The starting design is a 76-residue minibinder of three helices, set against a largely helical surface of an HTH cro/C1-type domain-containing protein from Brevundimonas. All structures and binding outcomes described here are computational estimates, and none has been measured.

Target sequence: MTGERPEPRQDRALLSRALKRLRTRSGRSKPEVAAAMNLSVRAYERFEAGDIRFNLDYVHRFARATDCDPNAILLAMAMGSPEFAVRSADNRFATILMIALRRFDETVGDGLSRMEVRTLVSAVTAMFDGLAARPSTPDPTRTWLEQGQAELEAKRPGPGR

Starting binder sequence: SNDEKAAIILGIDLLYHIMVAIAEENPDNKAIRETMEQYLKEMREAMDKGADPETLADIADKYLKELLKILEEEKQ

Backbone model:
Amino acid sequence: MTGERPEPRQDRALLSRALKRLRTRSGRSKPEVAAAMNLSVRAYERFEAGDIRFNLDYVHRFARATDCDPNAILLAMAMGSPEFAVRSADNRFATILMIALRRFDETVGDGLSRMEVRTLVSAVTAMFDGLAARPSTPDPTRTWLEQGQAELEAKRPGPGR
Amino acid sequence: SNDEKAAIILGIDLLYHIMVAIAEENPDNKAIRETMEQYLKEMREAMDKGADPETLADIADKYLKELLKILEEEKQ
């Protein structure tokens, strides 16, 4: 069996699906997006179809041309979920996540490699569960401070244990 | 920017849940419990004074580092 080349085809297909849905969301035609990206229509069509090598600069140009989040496109490819790129285009959730993760990494530094998987799973799960339960909550910081104090008091060790 | 402030708030939320997970994993550790109580107290005081998100994040960073130090010393 010769000629089988796995990973780039799947990535290009995922990118292509995200780009097509994002252009449709934008309401702009292929010639309009191409012009905004300073590309010929033919060059744009090859990009949108996944017929060229991954080009990060084109992703950023595309995001500006269609008013979406370039980080959502990148994360959607890594997740295997073109739908995420559309869902998070307006609220910039992917950009917010990337900045928060970078700050976390800077805070813990090398300590991250020593952090237990159980701790990370518990924390990330609780964070996303809170986001899912309160999509309209303006600031969760005050709410969980009050709940955290109550939980610590409820879990205070009793006499003899 | 609005993105930066939102990311700071999300980051504080993540750190809170990490510290809660650490406390739950060490229920009989007095130093960990006391550190968490002081963290929550200091955060509440800062929020009541209208501290900005960067100040709240600095507090969270400080207390996470203290908890991690306690855990490291107890593995000695």

Binder helix 1 runs along the target from R92 to T119, passing a hydrophobic patch that includes I96, A100, F104 and M127. Helix 2 lies against the target stretch from T141 to R156, and helix 3 meets the target around T107. Mutations always refer to the binder, and each mutant is made from, and compared with, the best design so far.

The first mutant, L14V, shortens a helix 1 leucine that rests on target F104, A123 and M127. Predicted affinity falls sharply. Valine keeps only the M127 contact, which suggests that it lacks the reach to span this hydrophobic patch.

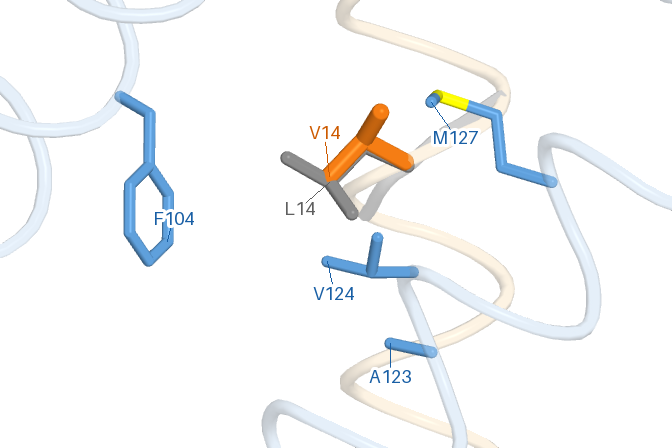
L14V, with the old side chain in gray, the new one in orange, and target F104, A123, V124 and M127 in blue. In every panel, a dashed line is a polar contact in that particular model; the text goes by what most predictions agree on, which may be fewer bonds.

D3H and A7F together alter the start of helix 1, where D3 touches target T95 and forms a salt bridge with R92, and A7 sits against target I96, I99 and A100. The pair is computed to be strongly unfavorable. The binder can no longer be placed reliably. Crowding by the phenyl ring and loss of the charge pair are both plausible causes.

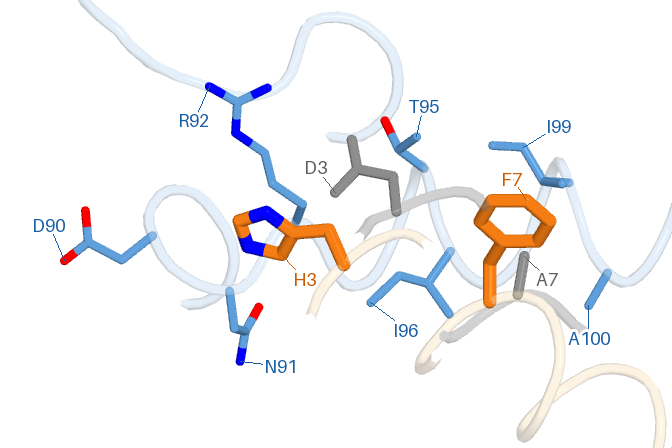
D3H and A7F near target R92, T95, I96, I99 and A100.

At the other end of helix 1, E25R reverses the charge of a glutamate that lies near target E116, contacts R118 and hydrogen bonds to T119. Predicted affinity decreases. The arginine pairs with E116, but it loses the hydrogen bond and brings positive charge close to R118, apparently a poor exchange.

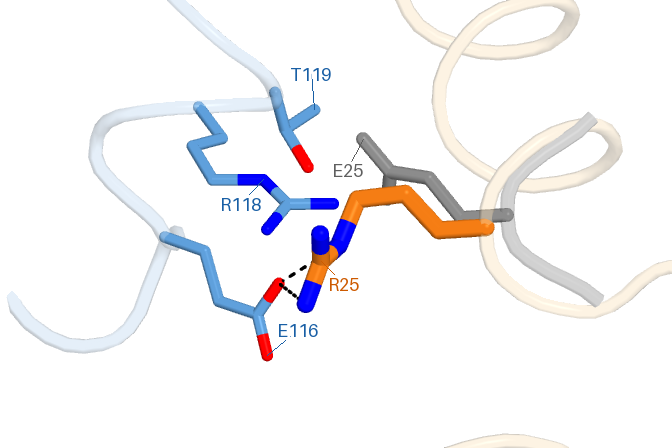
E25R beside target E116, R118 and T119.

L68F enlarges a helix 3 residue that only grazes target M115. Predicted affinity is essentially unchanged, and leucine stays. The ring settles against M115 while binder K65 loses contact with target T107, so any local gain may be offset.

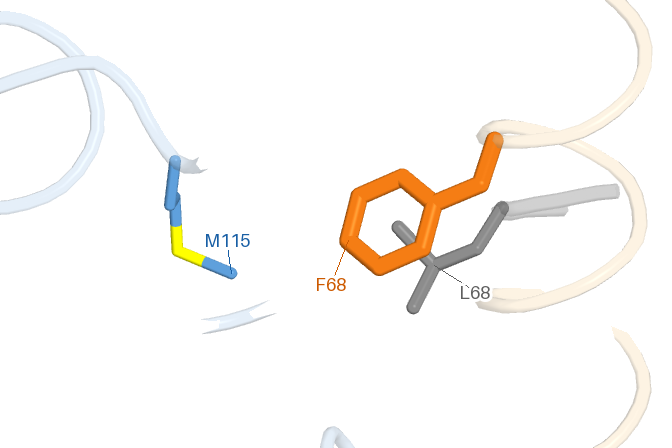
L68F next to target M115.

I18V and A21Y change successive turns of helix 1, where I18 contacts target F104 and A123, and A21 contacts target T119. This mutant is expected to be a much weaker binder. No dependable binding arrangement emerges. Valine may leave a gap or tyrosine may be too large, but their effects cannot be separated.

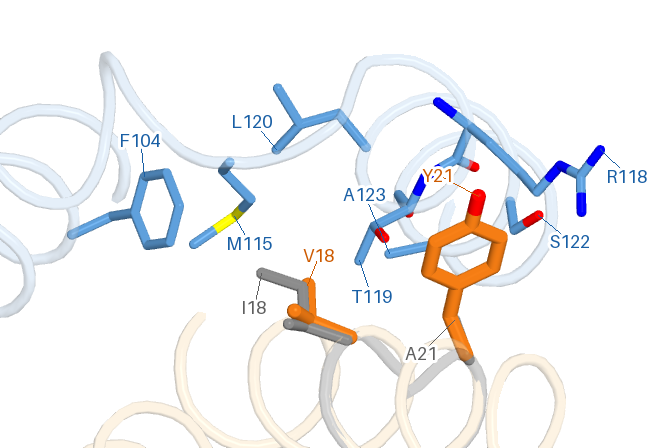
I18V and A21Y laid onto the earlier design's pose, with target F104, T119, S122 and A123.

In helix 2, R33K replaces an arginine that lies against the similarly charged target R156. The computed effect is negligible, and the mutation is not kept. Lysine just brushes target K155, while binder M43 gains contact with target W144. A positive charge remains beside a basic stretch of the target, which may be why little changes.

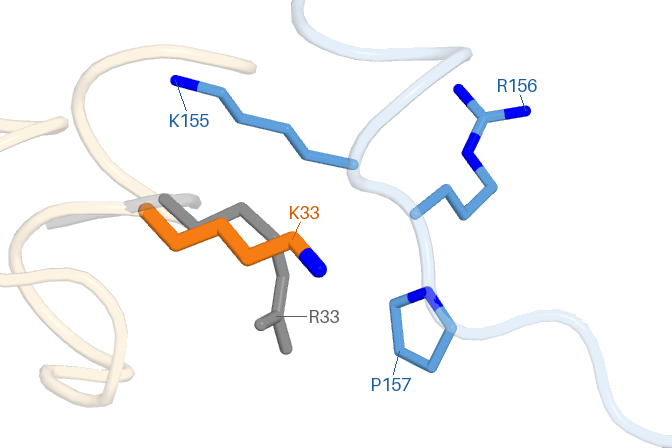
R33K near target K155, R156 and P157.

The next mutant combines D13E, at a helix 1 residue in marginal contact with target M127 and W144, and E74A, at a helix 3 residue with no lasting target contact. Predicted affinity holds level, and neither is adopted. The longer glutamate reaches M127, but a charged side chain probably gains little from meeting methionine.

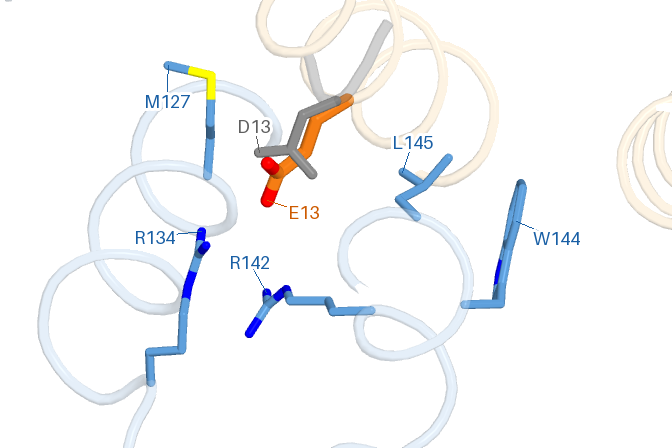
D13E with target M127, R134, R142 and W144.

L14N puts a polar amide in place of the leucine that contacts target F104, A123 and M127. There is a large decrease in predicted affinity, and the modelled complex becomes uncertain. Asparagine is shorter than leucine and costly to bury without hydrogen-bond partners, so it likely suits this nonpolar patch poorly.

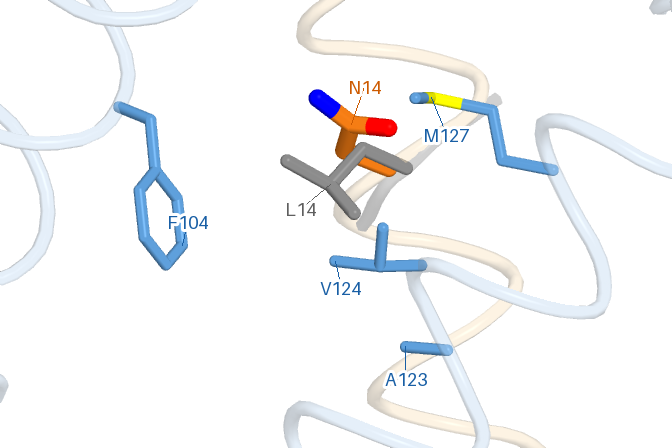
L14N superimposed on the earlier design's pose, among target F104, A123, V124 and M127.

Y16H changes a helix 1 ring lying on target W144 and G148, while R44G removes a helix 2 side chain that skims target L145 and E146. Together they are computed to be roughly neutral and are not retained. Histidine contacts L145 instead, and glycine makes no persistent contact. Neither original side chain appears essential.

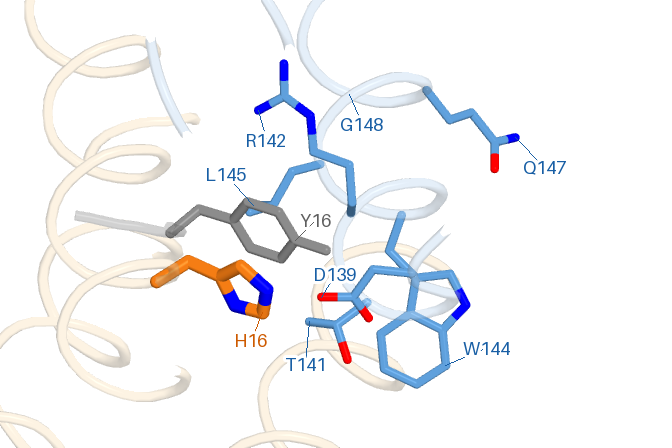
Y16H beside target W144, L145 and G148.

A7K introduces a long, charged side chain where the alanine methyl meets target I96, I99 and A100. Predicted affinity falls steeply, leaving no well-defined placement for the binder. This single mutation suggests that the helices approach too closely here to admit a large residue, in keeping with the mutant containing A7F.

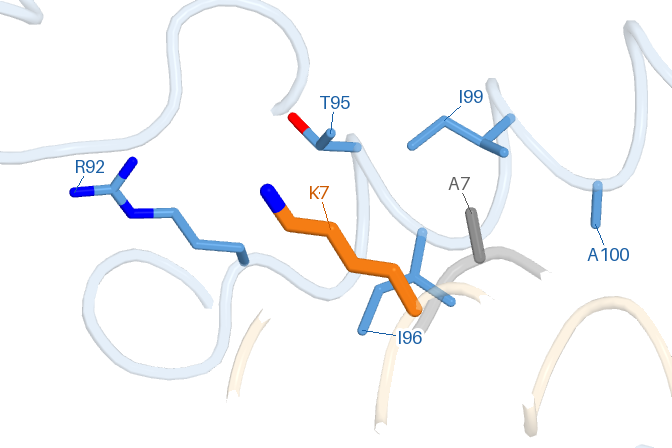
A7K facing target I96, I99 and A100.

One turn along, L10V trims a leucine that touches target L97, A100 and M127. The mutant is expected to be a weaker binder. Valine contacts I96 and A100 but gives up L97 and M127, so this position also seems to need the reach of leucine.

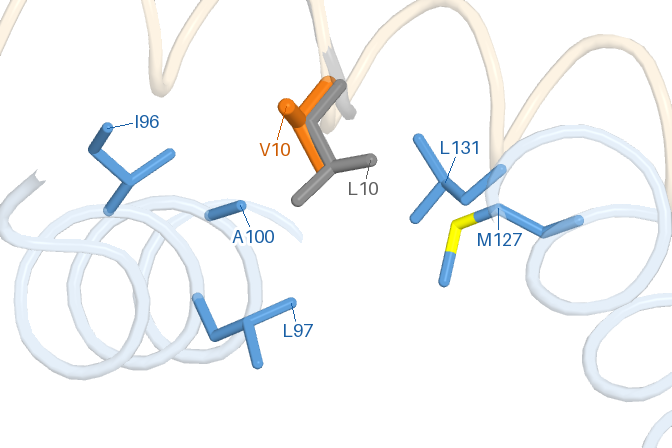
L10V among target I96, L97, A100 and M127.

Y16H is next paired with D61S in helix 3. The tyrosine rests on target W144 and G148, and the aspartate contacts and hydrogen bonds to target T107. Predicted affinity scarcely moves, so the starting design remains the best so far. Histidine keeps the W144 contact, whereas serine hardly reaches T107, implying that this hydrogen bond is dispensable here.

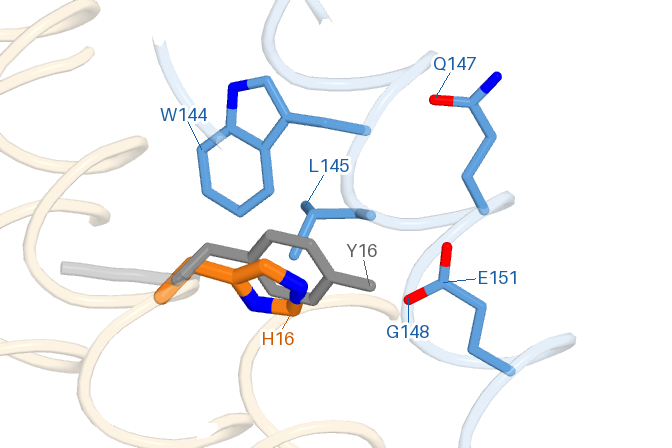
Y16H with target W144, G148 and E151.

A21I and L40F add bulk in helices 1 and 2, where A21 meets target T119 and L40 meets target G148 and L152. The combination is computed to be highly unfavorable. Isoleucine spreads over T119, S122 and A123, while phenylalanine keeps only a glancing contact with L152. Lost helix 2 packing or wedging at position 21 could be responsible.

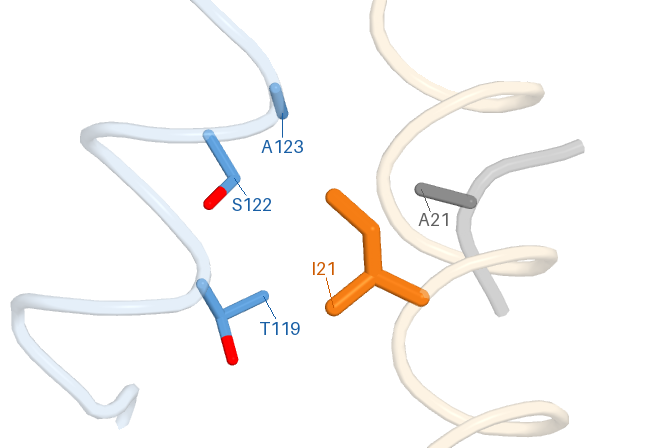
A21I against target T119, S122 and A123.

E25N and D61L remove two negative charges. E25 sits near target E116, touching R118 and hydrogen bonding to T119, and D61 hydrogen bonds to target T107. Predicted affinity decreases greatly. Asparagine preserves the R118 and T119 interactions, and leucine still touches T107 without the hydrogen bond. Since the mutant containing D61S tolerates losing that bond, the contacts do not explain so large a decrease.

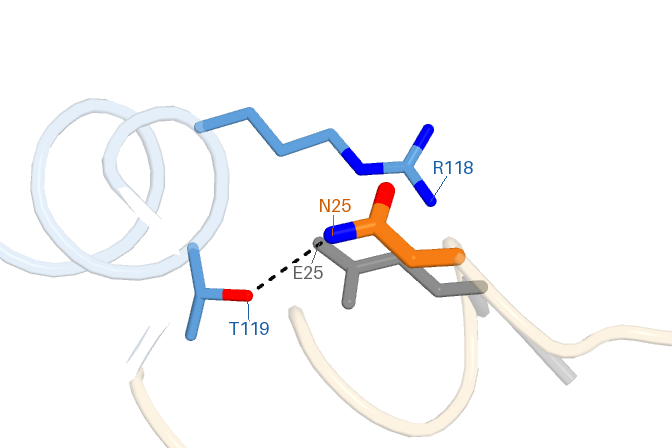
E25N beside target R118 and T119.

A7G deletes the methyl group that sits against target I96, I99 and A100. Predicted affinity rises, and this mutant becomes the best design so far. Glycine makes only faint contact with those residues, but binder I18 now reaches target T119, and binder D58 and D61 form salt bridges with target R103. Removing the methyl may let the binder seat more comfortably, consistent with the poor showing of larger residues here. The salt bridges alone are an unlikely explanation, because they also appear with L14V.

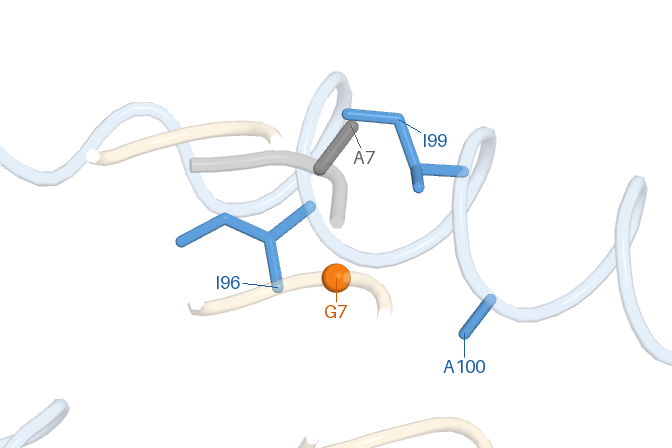
A7G opposite target I96, I99 and A100.

With A7G in place, L14I substitutes an isomer for the leucine that now contacts target F104 and M127. A much weaker binder is expected. Like valine, isoleucine keeps M127 and loses F104. Hydrophobicity and volume thus seem insufficient: branching next to the backbone probably gives a shape that cannot bridge the two residues.

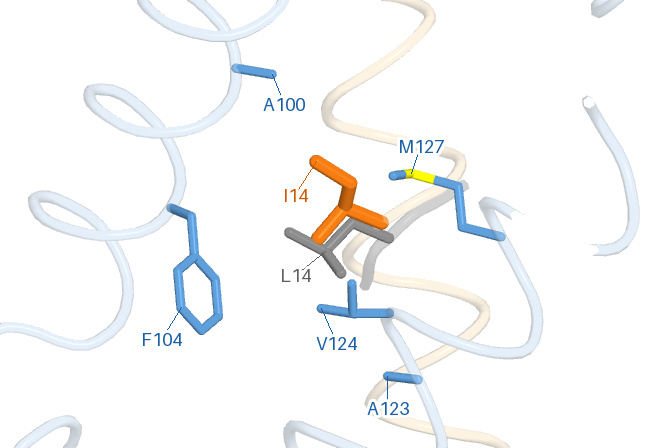
L14I among target F104, A123, V124 and M127.

N2L and G11Y both alter helix 1, where N2 has no sustained target contact and G11 only just meets target A100. Predicted affinity increases, and both mutations join A7G in the best design so far. The tyrosine lies against target A100, R103 and F104 and hydrogen bonds to T107. Elsewhere, binder Y16 gains contact with target G148, and binder I18 loses target T119. The ring plausibly fills vacant space while its hydroxyl finds a polar partner. L2 remains off the interface, making Y11 the likelier contributor, although neither mutation is tested alone.

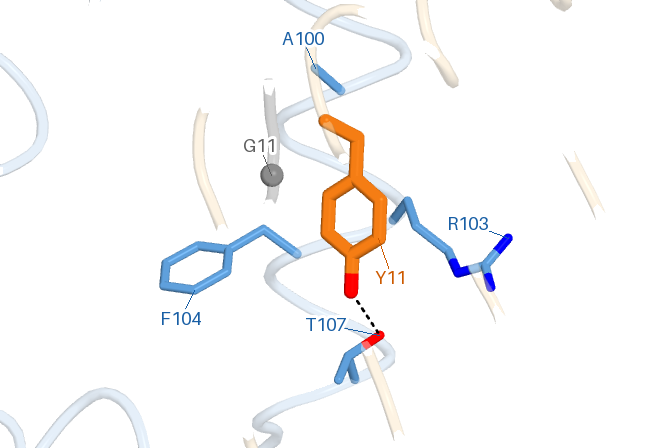
G11Y with target A100, R103, F104 and T107.

D52E lengthens an acidic loop residue that does not consistently touch the target. Predicted affinity stays about the same, and aspartate is kept. Glutamate likewise finds no partner on the target, as might be expected of a conservative change outside the interface.

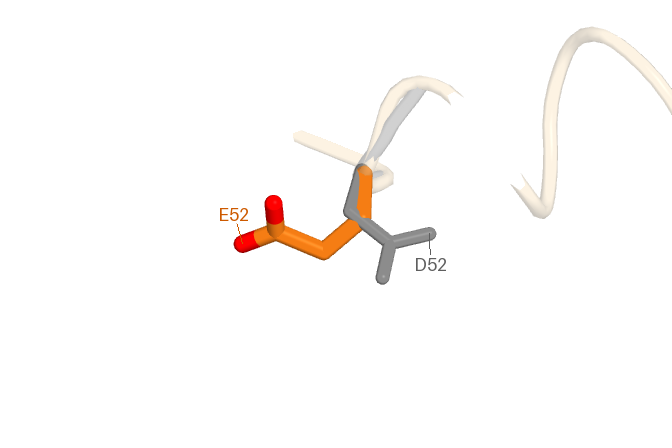
D52E, with the old binder laid onto the new pose and no target residue near enough to draw.

E4D shortens a helix 1 residue that lightly touches target I99, and L64D places a charge in helix 3 where leucine grazes target F104 and V108. Predicted affinity falls markedly, and the binder's position becomes unreliable. An aspartate beside these hydrophobic residues may be costly to bury or may disturb the binder's own helix packing, though a contribution from E4D cannot be excluded.

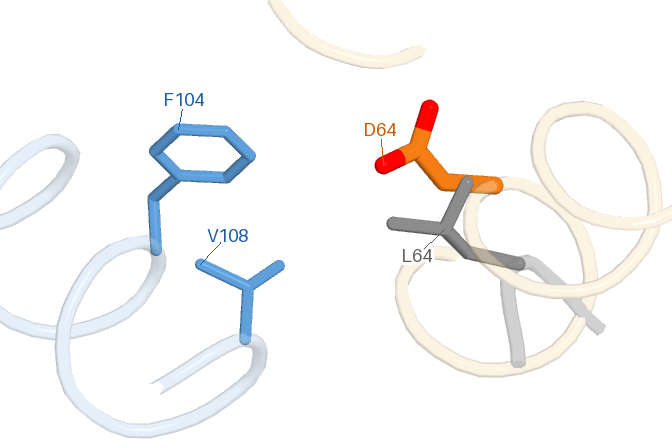
L64D near target F104 and V108.

The best design overall carries N2L, A7G and G11Y, and is expected to be a much stronger binder than the starting design, with a confidently modelled interface.

Final binder sequence: SLDEKAGIILYIDLLYHIMVAIAEENPDNKAIRETMEQYLKEMREAMDKGADPETLADIADKYLKELLKILEEEKQ

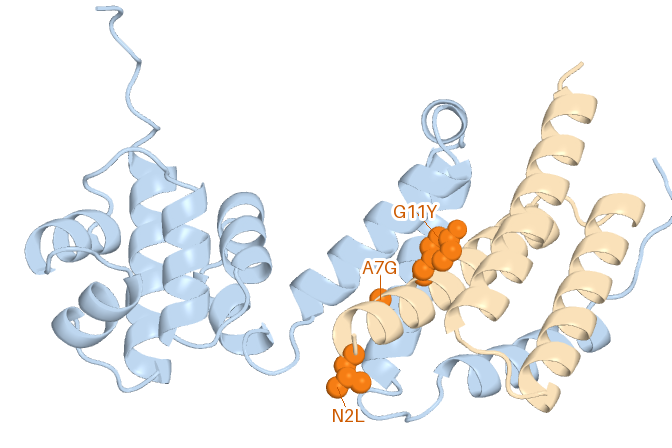
The final complex, with the target in pale blue, the binder in pale orange and the side chains that differ from the start as orange spheres.

Against this target, the predictions favor a binder whose first helix fits closely along the hydrophobic surface from target I96 to M127. Binder position 7 does best with glycine, and positions 10 and 14 with leucine. Position 14 is especially selective, as shorter, polar and β-branched replacements all sharply lower predicted affinity. Position 11 has room for a tyrosine that covers target A100, R103 and F104 and hydrogen bonds to T107, although its benefit is seen only alongside N2L.

Around this center, the favored design keeps binder I18, a small residue at 21 and a nonpolar one at 64, while binder L40, M43 and M47 cover the target helix bearing W144, L145 and L152. Acidic binder residues meet the target's arginines: D3 pairs with R92, E25 with R118, D48 with R142, and E54, D58 and D61 with R103. The mutations tried at binder positions 13, 16, 33, 44, 52, 68 and 74 make little computed difference. The predictions argue against bulk at 7, shortening at 10, replacing leucine at 14 and positive charge at 25, and, on the weaker evidence of paired mutations, against large residues at 21 or a charge at 64.